# A nanobody against the sulfur carrier protein ThiS

The nanobody covers a surface of ThiS made of a strand, a short loop and a helical face bearing acidic side chains.

Target sequence: MDIQVNQQPLSLPERATVADALAAFGARPPFAVAVNGAFVARARHDGHVLNAGDRVDVVRPVTGG

Starting nanobody sequence: QVQLVESGGGLVQAGGSLRLSCAASRRTLNINTMAWFRQAPGKEREFVAKIYWSDGSTTYGDSVKGRFTISRDNAEYLVYLQMDSLKPEDTAVYYCAALVLSRESGRLVLYEYWGQGTQVTVSS

Backbone model:
Amino acid sequence: MDIQVNQQPLSLPERATVADALAAFGARPPFAVAVNGAFVARARHDGHVLNAGDRVDVVRPVTGG
Amino acid sequence: QVQLVESGGGLVQAGGSLRLSCAASRRTLNINTMAWFRQAPGKEREFVAKIYWSDGSTTYGDSVKGRFTISRDNAEYLVYLQMDSLKPEDTAVYYCAALVLSRESGRLVLYEYWGQGTQVTVSS
């Protein structure tokens, strides 16, 4: 299946997760993740199965006091 | 083009330990993820453990958490599954799987490879 991570095309096998895509993309903590515009908490990355056409956005979270 | 070979399976009594190994046929692979799955007769394949190559983080299936440990060699050629406190319900064929990263003409591709499996039998 084909998805995008920060607009970079990525082909994955069926049942691959957000965590698999982040590892392939080379995402380095700290970051936040949205799938199709919806935030996905870090605890759910390994459990979130991706679908063809999904858009994954990896962003740096705002840090403040 | 990539072969994964499991070893270390066998017969062991309940409460015992075994260590499984998985070796890739090529040592220049860009491994994304390595995982272990198992399948008992008449059952669906079950996730056991996964290790992400980028940061070494691990995830385990609920039925094995606290008893099994996935690890890798410092040379990154081998993946291990240490199985402690074995139970008869751990009896299954254990499969090694890998997601291997390839860069292909403007995109990334994760290819999935599977080993042939190794039998683990835990007697009571």

All structures and outcomes here are computational predictions, untested by experiment. Numbering runs sequentially along each chain rather than following an antibody scheme. Mutations are always in the binder, and each variant is compared with the baseline, the best design so far.

At the start, binder CDR3 pairs backbone to backbone with target Pro9 and Ser11 and reaches target Pro13. CDR1 and CDR2 face the helix carrying target Asp20 and Ala24, with CDR2 also meeting target Asp46.

## The strand edge

The combination of p.Gly106Arg, p.Arg107Ile and p.Leu108Ile is predicted to strengthen binding. Binder Arg106 gains a backbone hydrogen bond to target Gln8. Ile107 still packs against target Pro9 but gives up the arginine's salt bridge to target Asp2 and hydrogen bond to target Ser11, while Ile108 preserves the leucine's contacts. Isoleucine is β-branched and favors extended backbone, which may steady the strand pairing. This variant becomes the baseline.

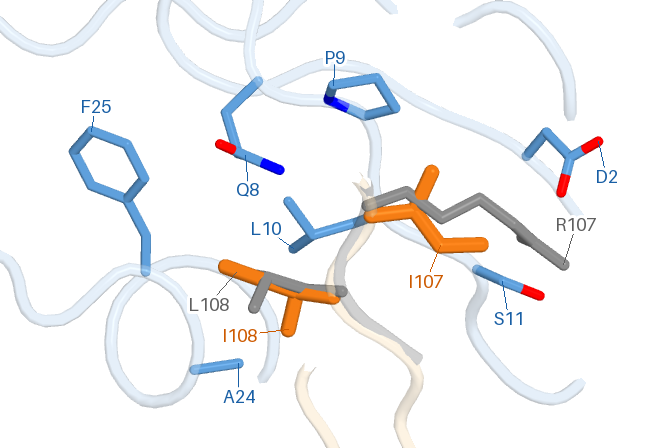
Mutations p.Leu108Ile and p.Arg107Ile beside target Asp2 and Gln8 to Ser11, with old side chains gray, new ones orange and target residues blue. In every panel, a dashed line is a polar contact in that particular model; the text follows the consensus of the predictions, so the two can differ.

## The helical face and neighboring CDR3 contacts

A variant with p.Thr33Ser, p.Ser54Asp and p.Leu99Phe underperforms severely in silico and is dropped. In the baseline, binder Thr33 hydrogen-bonds to target Asp20, Leu99 lies against target Pro13 and Asp20, and Ser54 grazes target Ala23. The variant cannot be placed reliably, so its contacts are unknown, but added negative charge may suit this acidic face poorly.

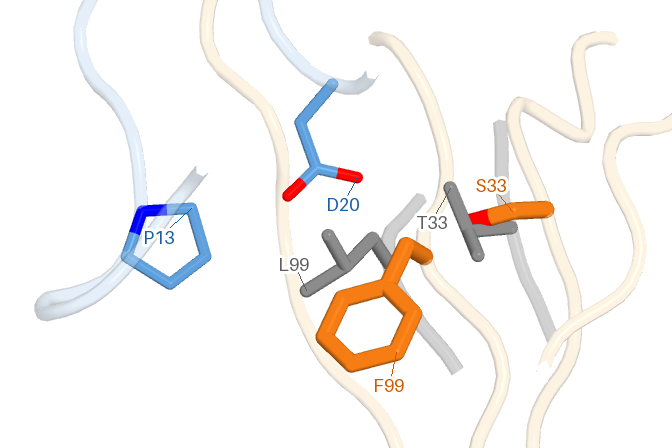
Mutations p.Leu99Phe and p.Thr33Ser with target Pro13 and Asp20.

Together, p.Leu101Pro, p.Ile107Asn and p.Glu112Asp are predicted to weaken binding greatly. The original side chains rest on target Ala24, Pro9 and Pro13, respectively. No dependable complex emerges; proline may distort CDR3, and asparagine offers less nonpolar surface than isoleucine.

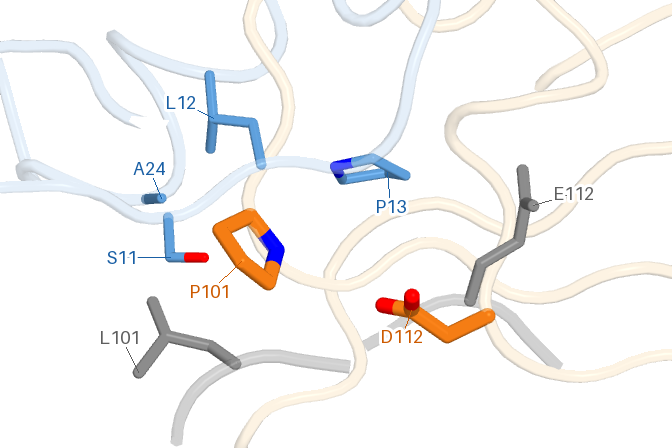
Mutations p.Leu101Pro and p.Glu112Asp on the baseline pose, with target Pro13 and Ala24.

With p.Asp55Gln, p.Ile107Lys and p.Val109Leu, the nanobody is expected to be a much weaker binder. Binder Asp55 has no persistent contact, whereas Ile107 and Val109 lie on target Pro9 and Ser11. The new binding mode is unresolved, though losing β-branching at both strand positions could loosen the pairing.

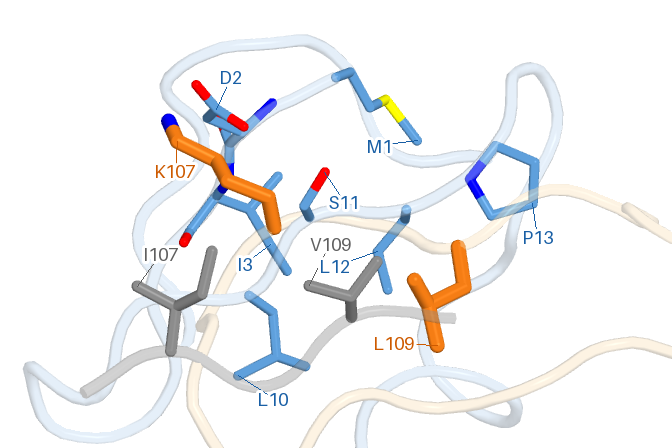
Mutations p.Ile107Lys and p.Val109Leu on the baseline pose, with target Asp2 and Leu10 to Pro13.

Combining p.Tyr52Asn, p.Ile107Val and p.Glu112Leu is expected to reduce affinity sharply. Binder Tyr52 spans target Ala19, Asp20 and Asp46, hydrogen-bonding to the last, and asparagine probably lacks that reach. The other mutations alter side chains on target Pro9 and Pro13. Without a trustworthy structure, their shares cannot be separated.

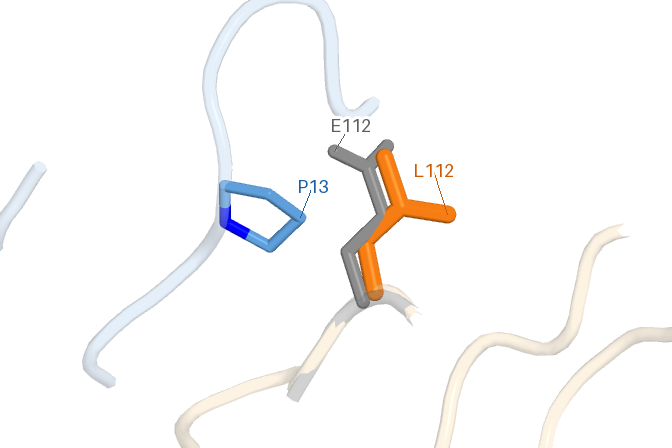
Mutation p.Glu112Leu on the baseline pose, with target Pro13.

## Between the strand and the helix

The variant carrying p.Asn32His, p.Ile108Trp and p.Leu110His underperforms by a wide margin in silico. Binder Asn32 normally hydrogen-bonds to the backbone of target Asp20 and Ala24, Ile108 sits against target Gln8 and Leu10, and Leu110 against target Leu12, Asp20 and Ala24. The variant's placement is uncertain, and its rings may fit poorly into these spaces.

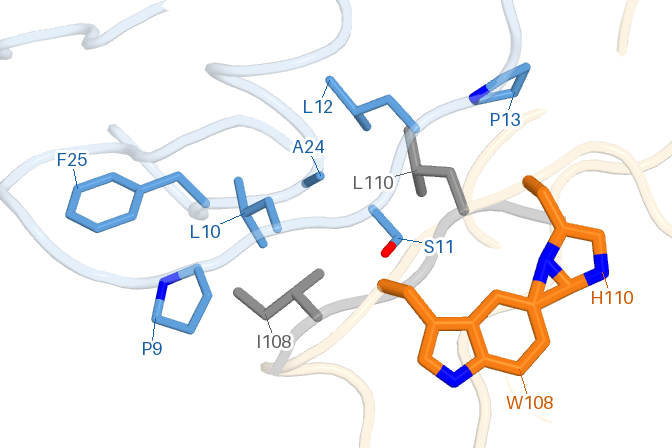
Mutations p.Ile108Trp and p.Leu110His with target Pro9 to Pro13, Ala24 and Phe25.

Introducing p.Tyr52Lys, p.Leu99Gly and p.Ile108Ser is predicted to weaken binding substantially. No reliable arrangement is found. Lysine could in principle complement the target's aspartates, but the set removes an aromatic ring from the helix and nonpolar bulk from beside target Pro13 and Leu10.

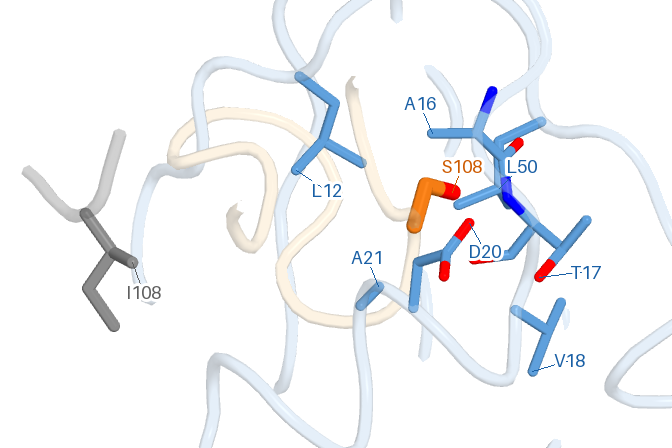
Mutation p.Ile108Ser on the baseline pose, with target Leu12, Val18 and Asp20 among the residues drawn.

Mutations p.Asn32Asp, p.Ser54Tyr and p.Ile107Val are expected to give a far weaker binder. Unlike binder Asn32, aspartate cannot donate side-chain hydrogen bonds to the target backbone, and it brings negative charge near target Asp20. Tyrosine also adds bulk by target Ala23. These explanations are tentative because the complex is poorly defined.

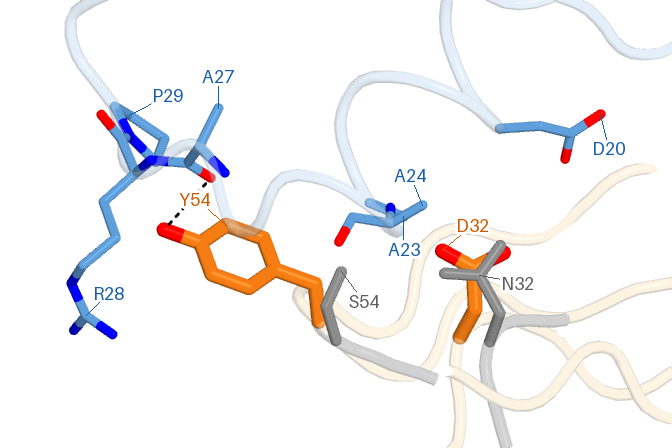
Mutations p.Asn32Asp and p.Ser54Tyr with target Asp20, Ala23 and Ala24.

The set p.Tyr52Phe, p.Ile108Leu and p.Leu110Met is expected to reduce affinity greatly. Although the changes are conservative, they yield no credible pose. Phenylalanine lacks the hydroxyl that can bond to target Asp46, and the other replacements reshape side chains against target Leu10 and Leu12, so precise fit may matter here.

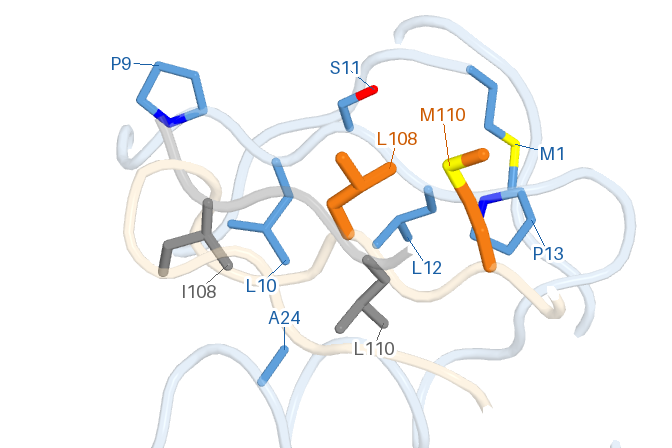
Mutations p.Ile108Leu and p.Leu110Met on the baseline pose, with target Pro9 to Pro13 and Ala24.

## Around target Asp20, Ala24 and Pro13

With p.Thr33Ser, p.Leu101Thr and p.Ile108Leu, the design underperforms in silico. Binder Ser33 only brushes target Asp20, where threonine made a hydrogen bond, and Thr101 scarcely reaches target Ala24. Leu108 keeps the backbone pairing with target Ser11 but not Pro9. Binder Tyr52 moves its hydrogen bond from target Asp46 to Asp20, while binder Lys50 loses its salt bridge to Asp46 and Asn32 its packing on Ala24. Looser contact at both strand and helix plausibly explains the decline.

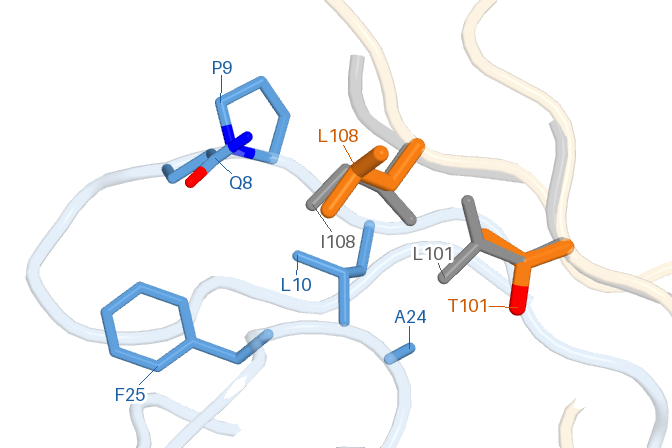
Mutations p.Ile108Leu and p.Leu101Thr with target Gln8 to Leu10, Ala24 and Phe25.

A variant combining p.Thr33Tyr, p.Thr59Gly and p.Glu112Ile is predicted to weaken binding drastically. The original threonines hydrogen-bond to target Asp20 and Asp46, and binder Glu112 lies on target Pro13. The new contacts cannot be established, but tyrosine may crowd Asp20, and glycine has no side chain to offer Asp46.

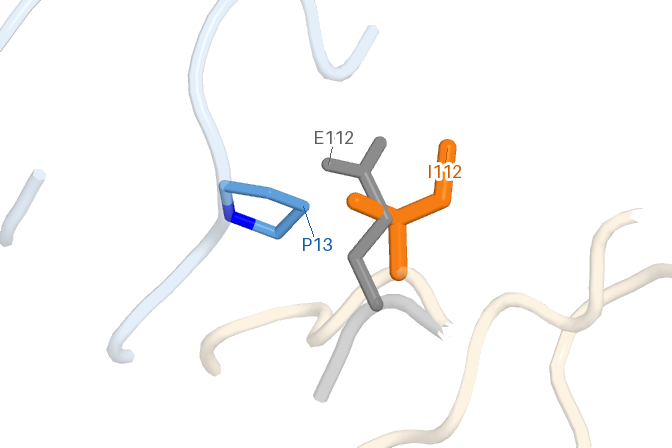
Mutation p.Glu112Ile on the baseline pose, with target Pro13.

Substituting p.Tyr52Arg, p.Leu101Lys and p.Leu110Trp is expected to produce a much weaker binder. The nanobody has no well-defined position. Lysine puts charge where leucine covered target Ala24, and tryptophan may be too large beside target Leu12. Any attraction to the acidic face appears insufficient to compensate.

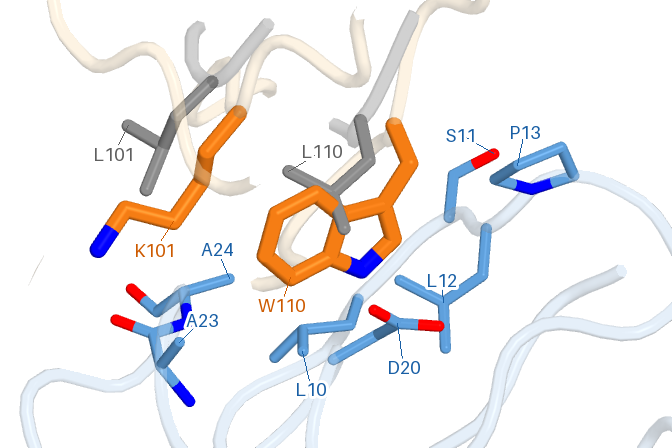
Mutations p.Leu110Trp and p.Leu101Lys on the baseline pose, with target Leu12, Asp20 and Ala24.

The variant with p.Thr33Ser, p.Leu99Phe and p.Leu101Val outperforms the baseline in silico and replaces it. Binder Phe99 contacts target Pro13 but no longer Asp20, Val101 keeps the packing on target Ala24, and binder Leu110 gains contact with Pro13. Ser33 again gives up the hydrogen bond to Asp20, which Tyr52 takes over while also meeting target Ala23. The Lys50 and Tyr52 bonds to target Asp46 disappear, as does the Arg106 bond to target Gln8.

Better nonpolar fit around the proline may outweigh these losses. The earlier variant with Ser33 and Phe99 differs only in having Asp54 and Leu101, so its poor showing points to one or both of those residues.

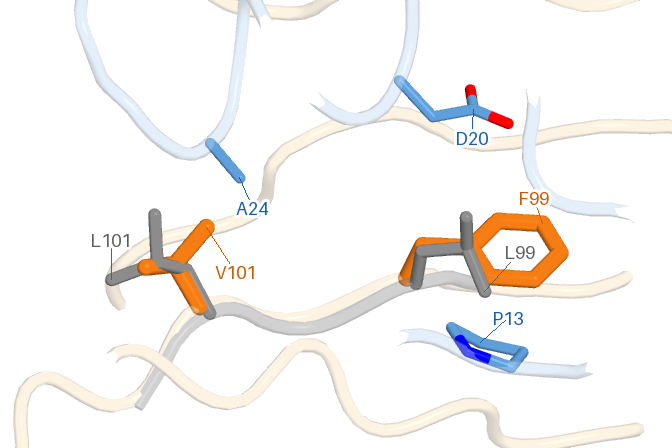
Mutations p.Leu99Phe and p.Leu101Val with target Pro13, Asp20 and Ala24.

## The CDR3 strand and the interface rim

Reverting with p.Arg106Gly, p.Ile107Arg and p.Ile108Leu is expected to reduce affinity markedly. Binder Arg107 recovers its salt bridge to target Asp2 and hydrogen bond to target Ser11, but lacks the isoleucine's packing on target Leu10 and Ser11. Gly106 makes only glancing contact, as arginine did, and Leu108 matches the isoleucine's contacts. Packing and strand preference seem to count for more than an exposed salt bridge.

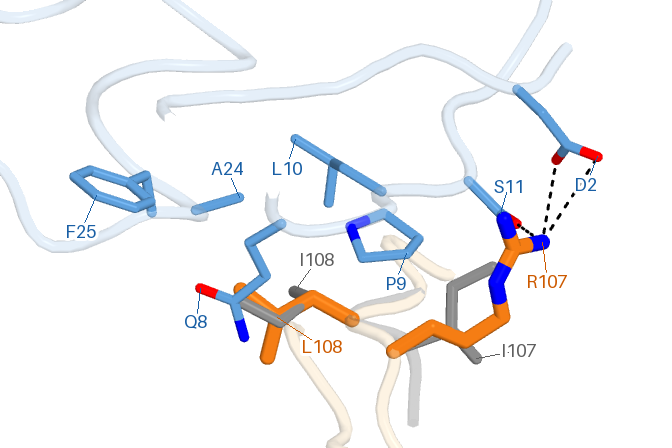
Mutations p.Ile108Leu and p.Ile107Arg with target Asp2 and Gln8 to Ser11.

Adding p.Asp55Ser, p.Ser105Arg and p.Val109Ile is predicted to strengthen binding, and all three are carried forward. Binder positions 55 and 105 have no lasting target contact before or after, and Ile109 rests on target Ser11 as valine did. The contacts do not explain the gain, though a more positive binder may complement the acidic surface.

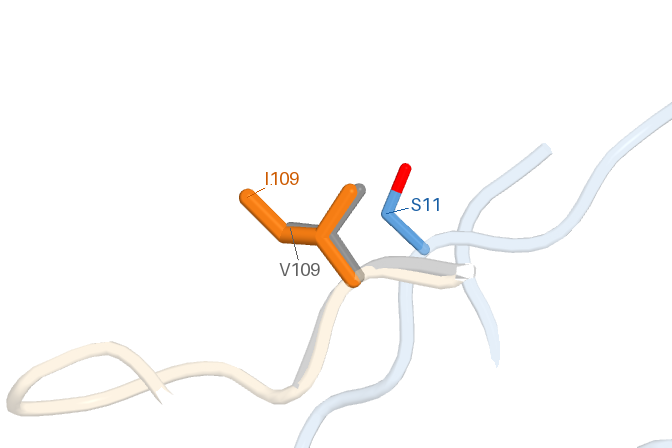
Mutation p.Val109Ile with target Ser11.

A nanobody bearing p.Trp53Val, p.Ile107Arg and p.Ile108Leu is expected to be a far weaker binder. Binder position 53 makes no steady contact either way, and Leu108 retains the strand pairing. Arg107 again trades packing on target Leu10 for polar bonds, and Arg106 regains its bond to target Gln8. However, binder Asn32 and Arg103 lose hydrogen bonds to the backbone of target Asp20 and Ala24, respectively, suggesting a poorer seat on the helix.

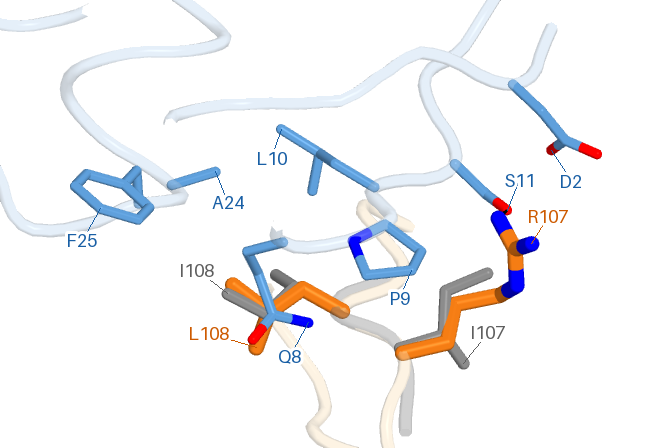
Mutations p.Ile108Leu and p.Ile107Arg with target Asp2, Gln8 to Ser11 and Ala24.

The reversions p.Arg106Gly, p.Ile108Leu and p.Ile109Val underperform heavily in silico. Binder Gly106 has no steady contact, and Leu108 loses both packing on target Gln8 and pairing with target Pro9, while Val109 stays on target Ser11. Binder Ile107 withdraws from target Leu10, and Arg103 loses its bond to target Ala24. The strand pairing appears to fray even with Ile107 present.

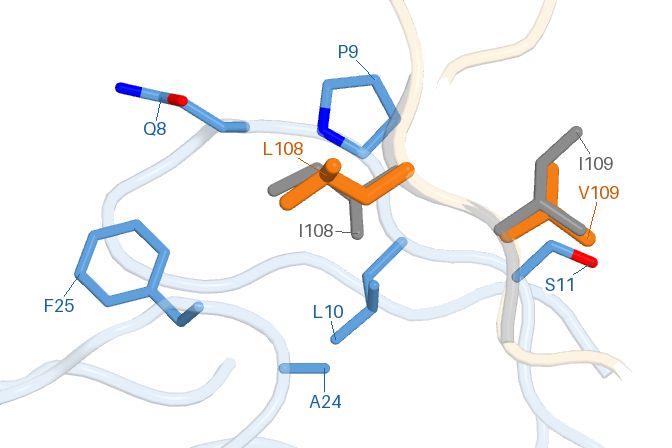
Mutations p.Ile108Leu and p.Ile109Val with target Gln8 to Ser11, Ala24 and Phe25.

## Contacts across CDR2 and CDR3

Together, p.Tyr52Met, p.Ile107Leu and p.Glu112Asp are expected to reduce affinity. Binder Met52 keeps only target Ala19, forfeiting the tyrosine's contacts with target Asp20 and Ala23. Leu107 loses target Ser11, the shorter Asp112 no longer holds target Pro13, and binder Thr59 stops packing on target Asp46. New hydrogen bonds from binder Ser57 to Asp46 and Arg106 to target Gln8 apparently do not make up the difference.

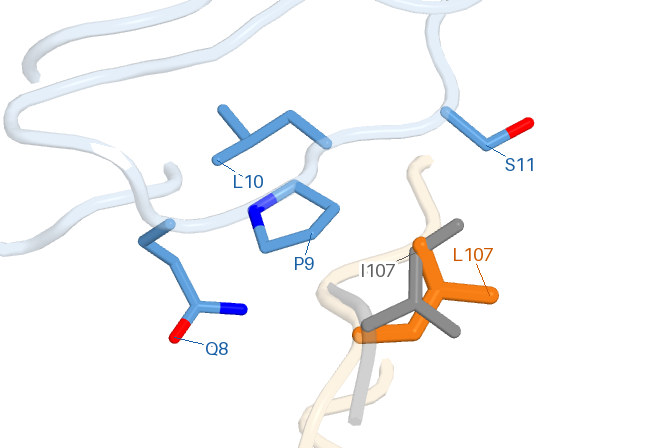
Mutation p.Ile107Leu with target Gln8 to Ser11.

The combination of p.Lys50Tyr, p.Arg103Met and p.Glu112Trp is predicted to weaken binding severely. No convincing complex forms in the prediction. The new side chains cannot reproduce binder Lys50's salt bridge to target Asp20 or an arginine side-chain bond to the backbone of target Ala24, and tryptophan may crowd target Pro13.

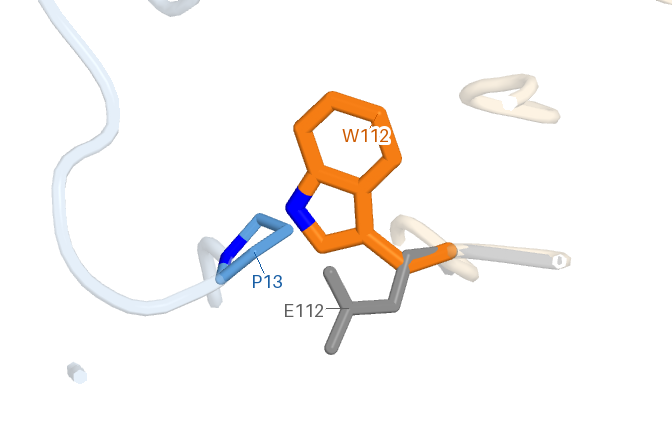
Mutation p.Glu112Trp on the baseline pose, with target Pro13.

## What the ThiS surface favors

The best design carries p.Thr33Ser, p.Asp55Ser, p.Leu99Phe, p.Leu101Val, p.Ser105Arg, p.Gly106Arg, p.Arg107Ile, p.Leu108Ile and p.Val109Ile. It is expected to be a much stronger binder than the starting nanobody, and its interface is predicted with confidence.

Final sequence: QVQLVESGGGLVQAGGSLRLSCAASRRTLNINSMAWFRQAPGKEREFVAKIYWSSGSTTYGDSVKGRFTISRDNAEYLVYLQMDSLKPEDTAVYYCAAFVVSRERRIIILYEYWGQGTQVTVSS

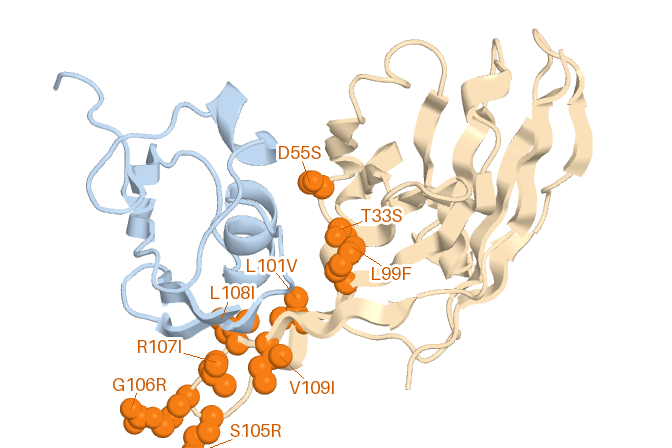
The final complex, with the target pale blue, the binder pale orange and side chains that differ from the start as orange spheres.

Because mutations occur in groups, individual preferences are inferences. Along target Gln8 to Ser11, the predictions favor β-branched, nonpolar side chains, with isoleucine at binder positions 107 to 109 and backbone pairing through positions 108 and 110. They also favor nonpolar cover for target Leu12, Pro13 and Ala24, supplied by binder Leu110, Phe99 and Val101, with the long side chain of Glu112 reaching Pro13.

On the helix, the predictions favor hydrogen-bond donors. Binder Asn32 and Arg103 engage the target backbone, Lys50 pairs with target Asp20, and Tyr52 combines ring packing with a hydrogen bond to the same aspartate. Polar bonds to target Asp2 and Asp46 appear dispensable.

The predictions argue against added negative charge facing the helix, replacing binder Tyr52, bulky rings at positions 108 and 110, and polar side chains at positions 101 and 107. Even leucine at position 108 accompanies weaker predicted binding every time it replaces isoleucine.